The target is a helix-turn-helix domain containing protein from Micrococcaceae.

Target sequence: MPASKYTEAQRAEAIELYRTDGPTAVTEQLGIPKQTVQHWARKAGVRTVRTSSTREATEARAVDLKARRQELSALLLEDAHRLRAQLWEPARLVSFGGKDNTLAETMLDEPLFVDKKNIMSSVSTAMNTVVNMTKLDQDNGVGEVVSMLDKLIGNLGVPDE

Starting binder: SDDDDDERRRREELLEEAEDLQRELNEIVEKFGPDYSDEDVQELVDLLWRILREIREFLRILD

A model of the two together, with the target as the first chain:
């Protein structure tokens, strides 16, 4: 009669991995046949928390969120282009010096430097957002957790008073 | 798949738009460069260098 191939410790490890990651993970990581670990889990009353259909739904949501972030990045880059173009467009300074709203308009060839700074500060914010979203998509989990924590801190950490 | 093709197309469009913005901002930096001693001009140029750094990082990540 062959000796048992697996110790109690190996079975316990396999059942825990089965519970968290399913039978395929046990075979891939521990080399234990799926039927063997399913048998042990059934006898122990353990079922997997994660199923293949749940994983597929999670992956589909992750792909959809990535597409949404890329679409927002495109909109922000387009906004950055429009803001950049404003640097060179004639700017109207309005002075009300008459009762007919006769504008004592000073038409500048370009915005004042303080206004250029404000425009480019908006572009900087847009680009920082684009980079952060792109890093999130590259890292796919760590960046998302950090971004969620930043939003939570921003919502809770600055009281009105 | 269709999702992969869409992602590739969006990525290529983002790269092209970012490279265009990079080119245009470099021209602005050259226009205002170190010839200006005005504090407001220097603040603007510093913002442009920050934005250009962000664009380079964006291009690096997507490439």
């Amino acid at each position: 009669m062959p000796a048992s191939k697996y110790t109690e410790a190996q079975r316990a490890e396999a059942i825990e991995l089965y519970r968290t990651d399913g039978p395929t993970a046990v075979t891939e990581q521990l080399g234990i046949p799926k039927q063997t670990v399913q048998h042990w889990a059934r006898k122990a009353g353990v079922r997997t928390v994660r199923t293949s259909s749940t994983r597929e739904a999670t992956e589909a949501r992750a792909v959809d969120l990535k597409a949404r972030r890329q679409e927002l990045s495109a909109l922000l880059l387009e906004d950055a282009h429009r803001l950049r173009a404003q640097l060179w467009e004639p700017a109207r300074l309005v002075s009300f010096g008459g009762k007919d709203n006769t504008l004592a308009e000073t038409m500048l060839d370009e915005p004042l430097f303080v206004d250029k700074k404000n425009i480019m500060s908006s572009v900087s914010t847009a680009m920082n957002t684009v980079v952060n979203m792109t890093k999130l998509d590259q890292d796919n989990g760590v960046g998302e957790v950090v971004s969620m924590l930043d939003k939570l801190i921003g919502n809770l950490g600055v009281p009105d008073e | 798949s269709d999702d992969d093709d869409d992602e590739r197309r969006r990525r290529e469009e983002l790269l092209e738009e970012a490279e265009d913005l990079q080119r245009e901002l470099n021209e602005i930096v050259e226009k205002f460069g170190p010839d200006y001693s005005d504090e407001d001009v220097q603040e603007l140029v510093d913002l442009l260098w920050r934005i250009l750094r962000e664009i380079r990082e964006f291009l690096r990540i997507l490439d």

All structures and changes in binding described here are computed, and none has been measured.

## Trial 1: E7S

The starting binder is the first template, the running best against which a mutation is compared. E7S replaces a glutamate in binder helix 1 that forms a salt bridge with target K66. The mutation is predicted to be deleterious. S7 only grazes target Q70, and binder R10 loses its hydrogen bond to Q70. A short, uncharged side chain probably cannot hold this end of the interface.

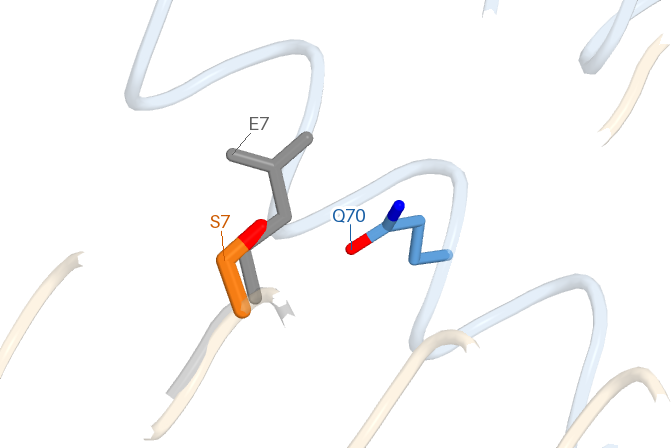
E7S near target Q70, with the old binder overlaid on the new pose (old side chain gray, new orange, target residues blue). Only one of the repeated predictions is pictured each time, with dashes for its possible hydrogen bonds; the description keeps to bonds found in a majority of the models.

## Trial 2: I51T

Binder I51, in helix 2, packs against target M120, V123 and S124. Threonine here is predicted to destabilize the complex. T51 keeps M120 and S124 but loses V123, while binder L21 and L25 gain contacts with target M127 and M120, respectively. The smaller, more polar residue likely suits this largely hydrophobic patch less well.

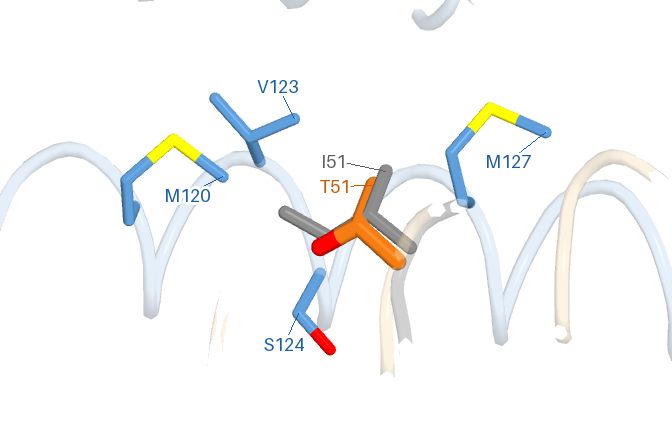
I51T with target M120, V123, S124 and M127.

## Trial 3: F58A

F58A removes a ring in binder helix 2 that rests on target L77, V130 and T134. The predicted effect is strongly deleterious. The variant cannot be placed reliably on the target, which suggests that the ring is a hydrophobic anchor too large for a methyl group to replace.

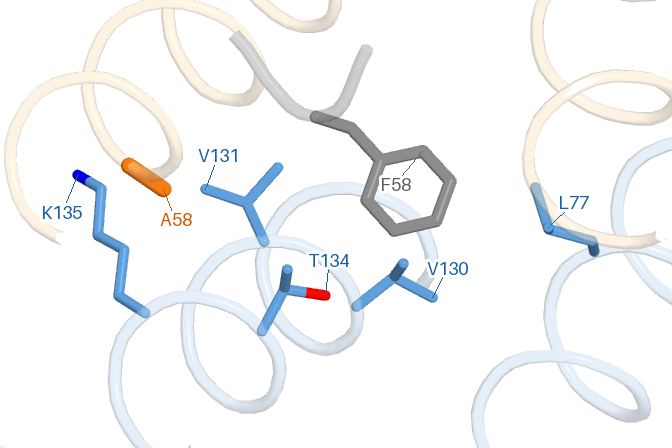
F58A overlaid on the earlier pose, with target L77, V130, V131, T134 and K135.

## Trial 4: E7T

Threonine replaces binder E7, the salt-bridge partner of target K66. This is predicted to destabilize the complex greatly. The binder adopts a different pose, in which T7 has no lasting contact with the target. Losing the charge pair may contribute to that shift.

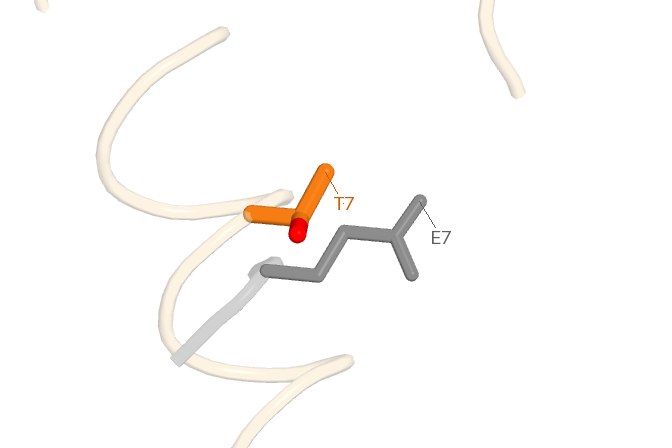
E7T, with the old binder overlaid on the new pose and no target residue close enough to draw.

## Trial 5: E17S

Binder E17, in helix 1, lies against target L77 and has a backbone hydrogen bond with target H81. E17S is predicted to be strongly beneficial and becomes the template. S17 retains both interactions and adds a hydrogen bond to H81. A compact hydroxyl plausibly suits the histidine, and avoids placing a charge beside the leucine.

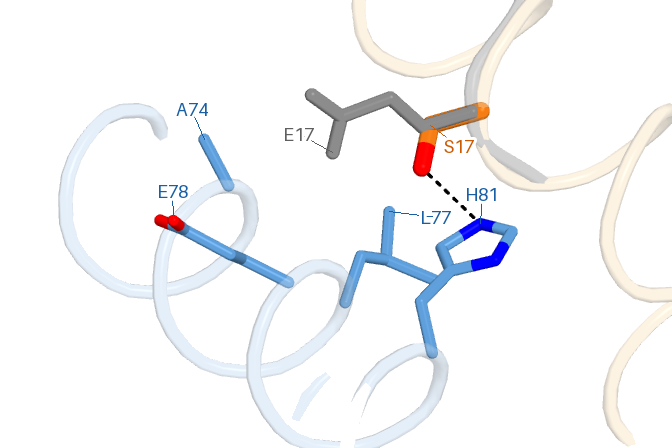
E17S with target A74, L77, E78 and H81.

## Trial 6: E7S

E7S is now made alongside S17, in a template where binder E7 both packs and pairs with target K66. The prediction is again deleterious. S7 merely brushes K66 and Q70, and binder R10 loses its A67 contact and Q70 hydrogen bond. Small packing changes elsewhere apparently do not offset the missing salt bridge.

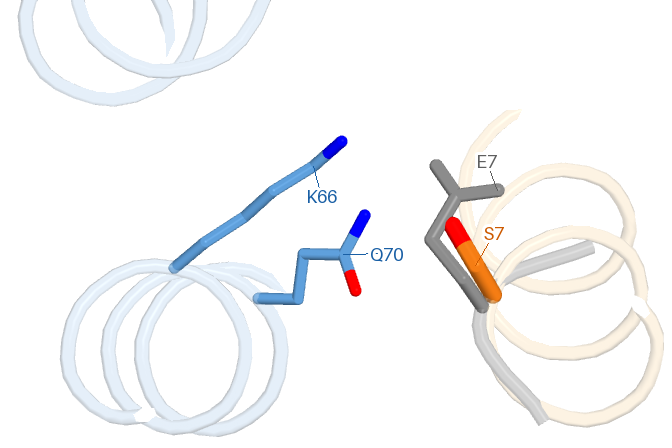
E7S with target K66 and Q70.

## Trial 7: E7T

On the same template, E7T replaces the glutamate that lies against target K66 and pairs with its charge. The complex is predicted to be destabilized. T7 scarcely reaches target Q70, and binder R10 loses its hold on A67 and Q70. As with serine, the effect seems to spread to the next helical turn.

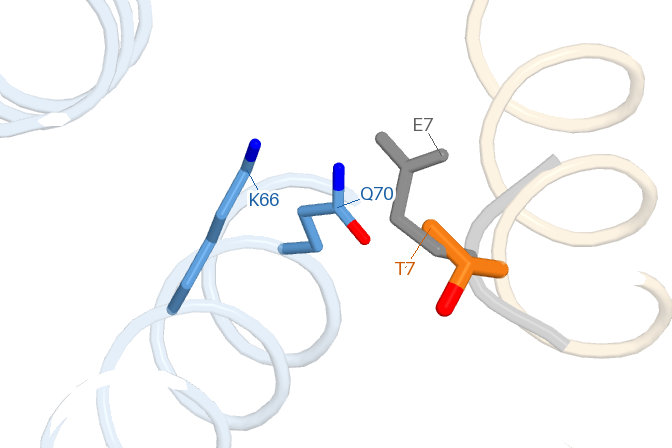
E7T with target K66 and Q70.

## Trial 8: R50K

Binder R50, in helix 2, makes only glancing contact with target S124. Lysine is predicted to be neutral, and the template keeps R50. K50 is just as peripheral, although binder L21 and L62 pick up contacts with target A80 and T134, respectively. Preserving the charge at a marginal site probably disturbs little.

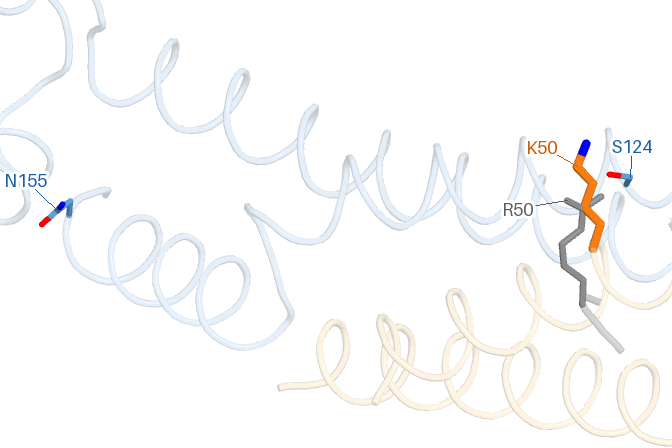
R50K with target S124 and N155.

## Trial 9: K31R

K31R changes a lysine in binder helix 1 that skims target W88. The predicted effect is neutral, so the mutation is not carried forward. R31 does pack against W88, and binder L62 meets target T134. Arginine often lies well on aromatic rings, but the added contact brings no evident benefit.

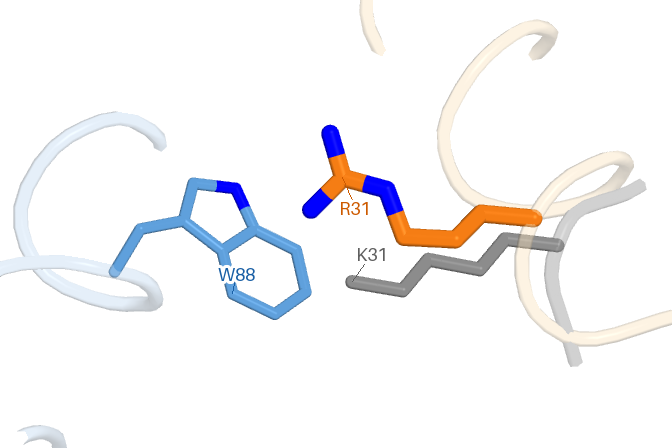
K31R with target W88.

## Trial 10: L48Y

Binder L48, in helix 2, sits against target M120. A large destabilization is predicted for L48Y. No dependable binding pose emerges, so its contacts are uncertain. The rigid, hydroxyl-bearing ring may be too bulky for the space that leucine fills.

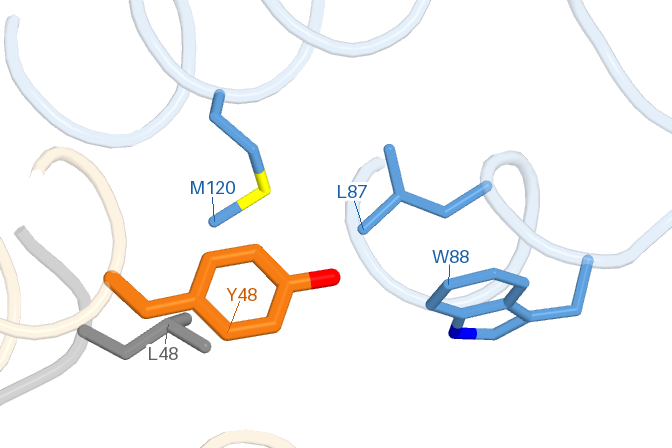
L48Y with target L87, W88 and M120.

## Trial 11: R10S

Binder R10, in helix 1, lies along target A67 and Q70 and hydrogen-bonds to Q70. Shortening it to serine is predicted to be deleterious. S10 makes no persistent target contact; binder F58 also loses target M127, while binder E43 gains packing on target K117. Arginine's reach seems to matter here.

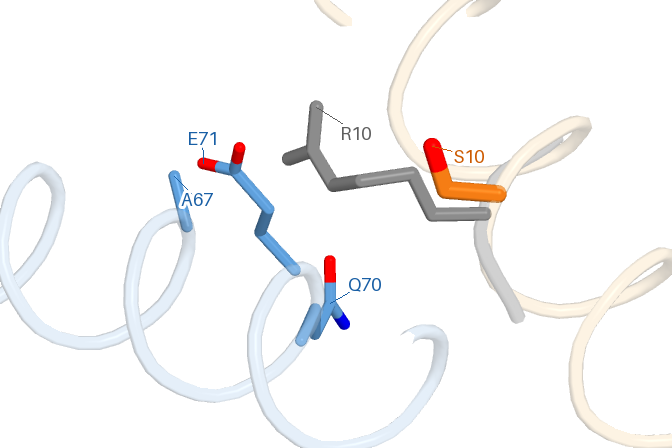
R10S with target A67, Q70 and E71.

## Trial 12: E24D

Binder E24, in helix 1, packs against target R84 and forms a salt bridge with it. E24D is predicted to stabilize the complex, and joins S17 in the template. D24 makes the same interactions, so the contacts alone do not explain the gain. The shorter side chain may give up less flexibility on pairing.

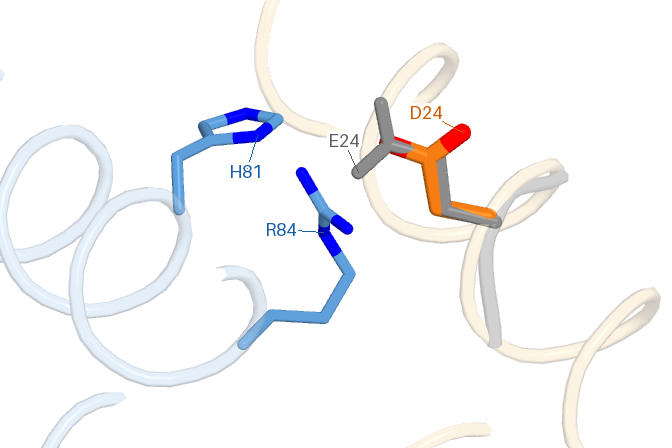
E24D with target H81 and R84.

## Trial 13: L44A

L44A trims a leucine in binder helix 2 that nestles among target F113, K116, K117 and M120. The mutation is predicted to be strongly deleterious, and the variant has no well-defined pose. Alanine presumably leaves a gap between the phenylalanine, the methionine and the aliphatic stems of the lysines.

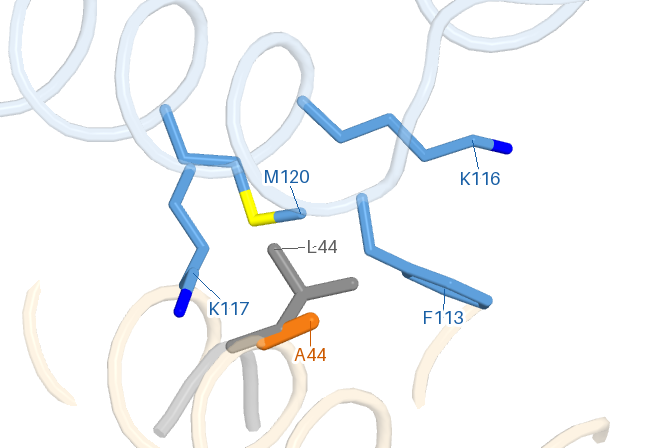
L44A with target F113, K116, K117 and M120.

## Trial 14: E7S

With S17 and D24 in place, binder E7 pairs with target K66 and hydrogen-bonds to target Q70. E7S is predicted to destabilize this complex too. S7 only skirts those residues, and binder R10 loses contact with target A67. R10 keeps its hydrogen bond this time, pointing to the glutamate's own interactions as the likely loss.

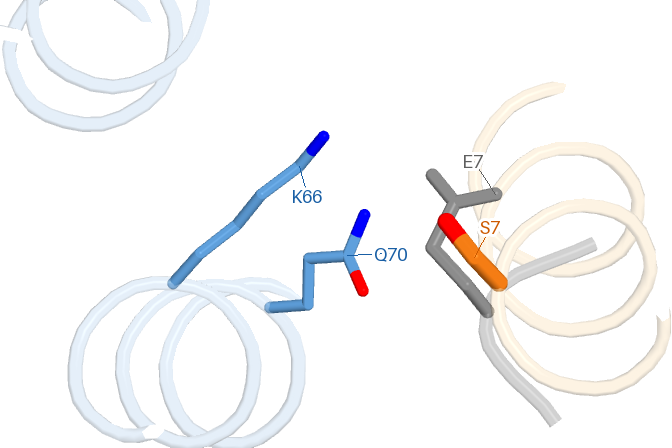
E7S with target K66 and Q70.

## Trial 15: L47M

Binder L47, in helix 2, contacts target K117, M120 and S121. For L47M, the predicted effect is deleterious. M47 touches the same residues and binder L21 gains target A80, leaving no obvious explanation in the contacts. Methionine may cost more to hold in place than branched leucine.

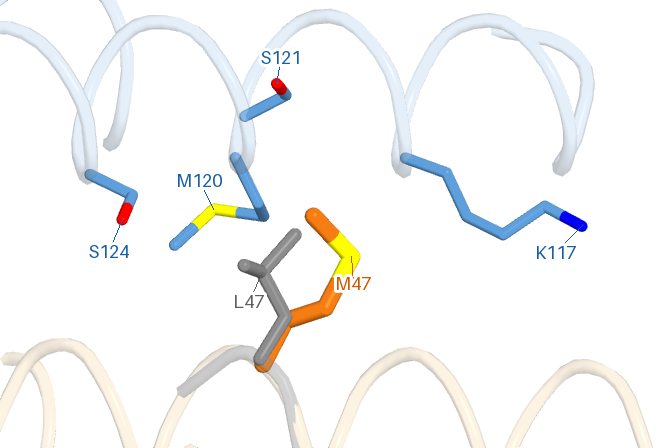
L47M with target K117, M120, S121 and S124.

## Trial 16: V41A

V41A shrinks a residue in binder helix 2 that leans on target F113. It is predicted to be neutral, and valine stays in the template. A41 still reaches F113, so a small nonpolar group appears sufficient.

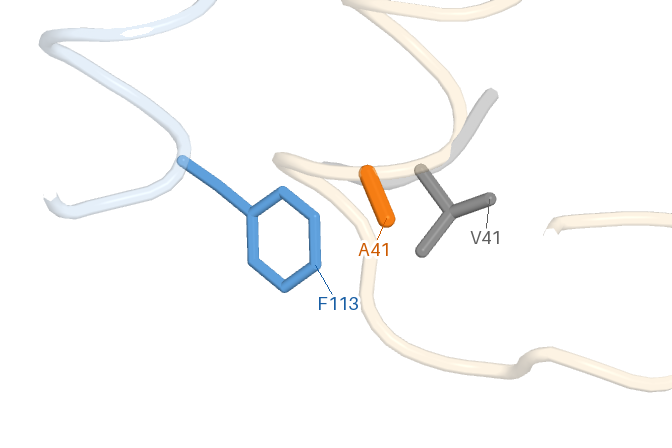
V41A with target F113.

## Trial 17: I51N

Asparagine replaces binder I51, which covers target M120, V123 and S124. The complex is predicted to be greatly destabilized. N51 hydrogen-bonds to the backbone of M120 and S124 and packs against V123 and S124. Those helical backbone groups probably have partners already, so the new bonds may not repay the burial of an amide. Threonine's milder penalty also fits a preference for nonpolar bulk.

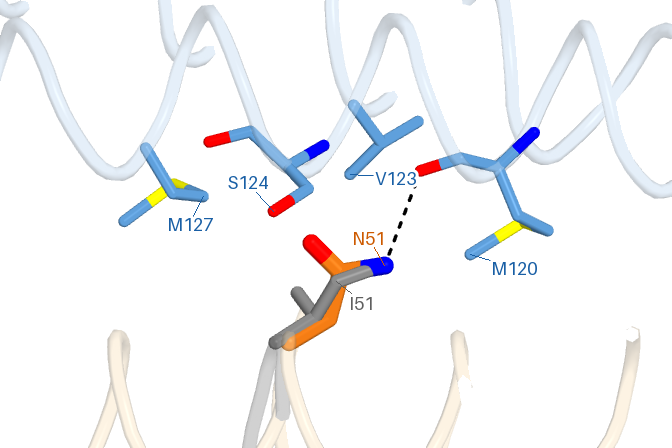
I51N with target M120, V123, S124 and M127.

## Trial 18: R11A

Binder R11, in helix 1, has only slight contact with target Q70. R11A is predicted to be strongly deleterious. A11 is equally marginal, and binder E7 exchanges its hydrogen bond to Q70 for one involving backbone. These small changes do not account for so large an effect; R11 may help organize the binder's own helix.

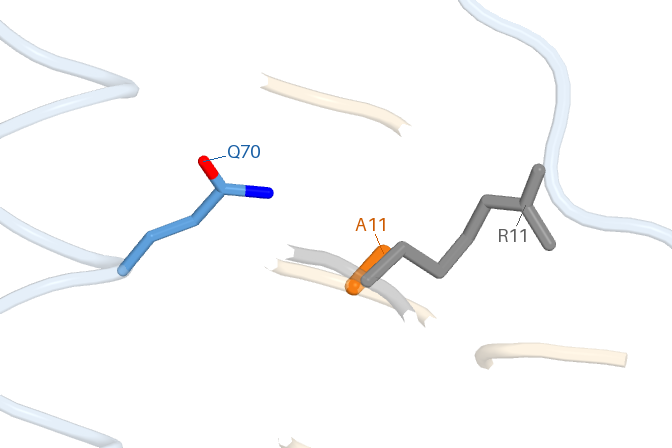
R11A near target Q70, with the old binder overlaid on the new pose.

## The resulting design

The best design carries E17S and E24D. It is predicted to form a much more stable complex than the starting binder, with a confidently modelled interface.

Final binder: SDDDDDERRRREELLESAEDLQRDLNEIVEKFGPDYSDEDVQELVDLLWRILREIREFLRILD

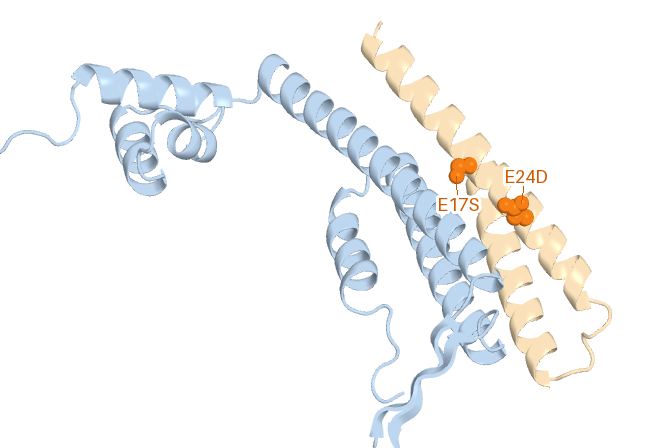
The final complex, with the target pale blue, the binder pale orange and the mutated side chains as orange spheres.

## What the predictions favor

On binder helix 2, the predictions favor well-fitted hydrophobic side chains: L44 among target F113, K116, K117 and M120; L47 and L48 against M120; I51 on M120, V123 and S124; and F58 across L77, M127, V130 and T134. They disfavor alanine at 44 or 58, polar residues at 51, tyrosine at 48 and methionine at 47.

On binder helix 1, they favor polar groups of suitable length: glutamate at 7 for target K66 and Q70, arginine at 10 for Q70, serine at 17 for H81, and aspartate at 24 for R84. Short hydroxyl residues are predicted to weaken binding at 7 and 10, and R11 is worth keeping despite its slight contact.

Binder positions 31, 41 and 50 tolerate the conservative changes tried. Binder L14, L21, I28, F32 and I61 also line the modelled interface, but their preferences are untested.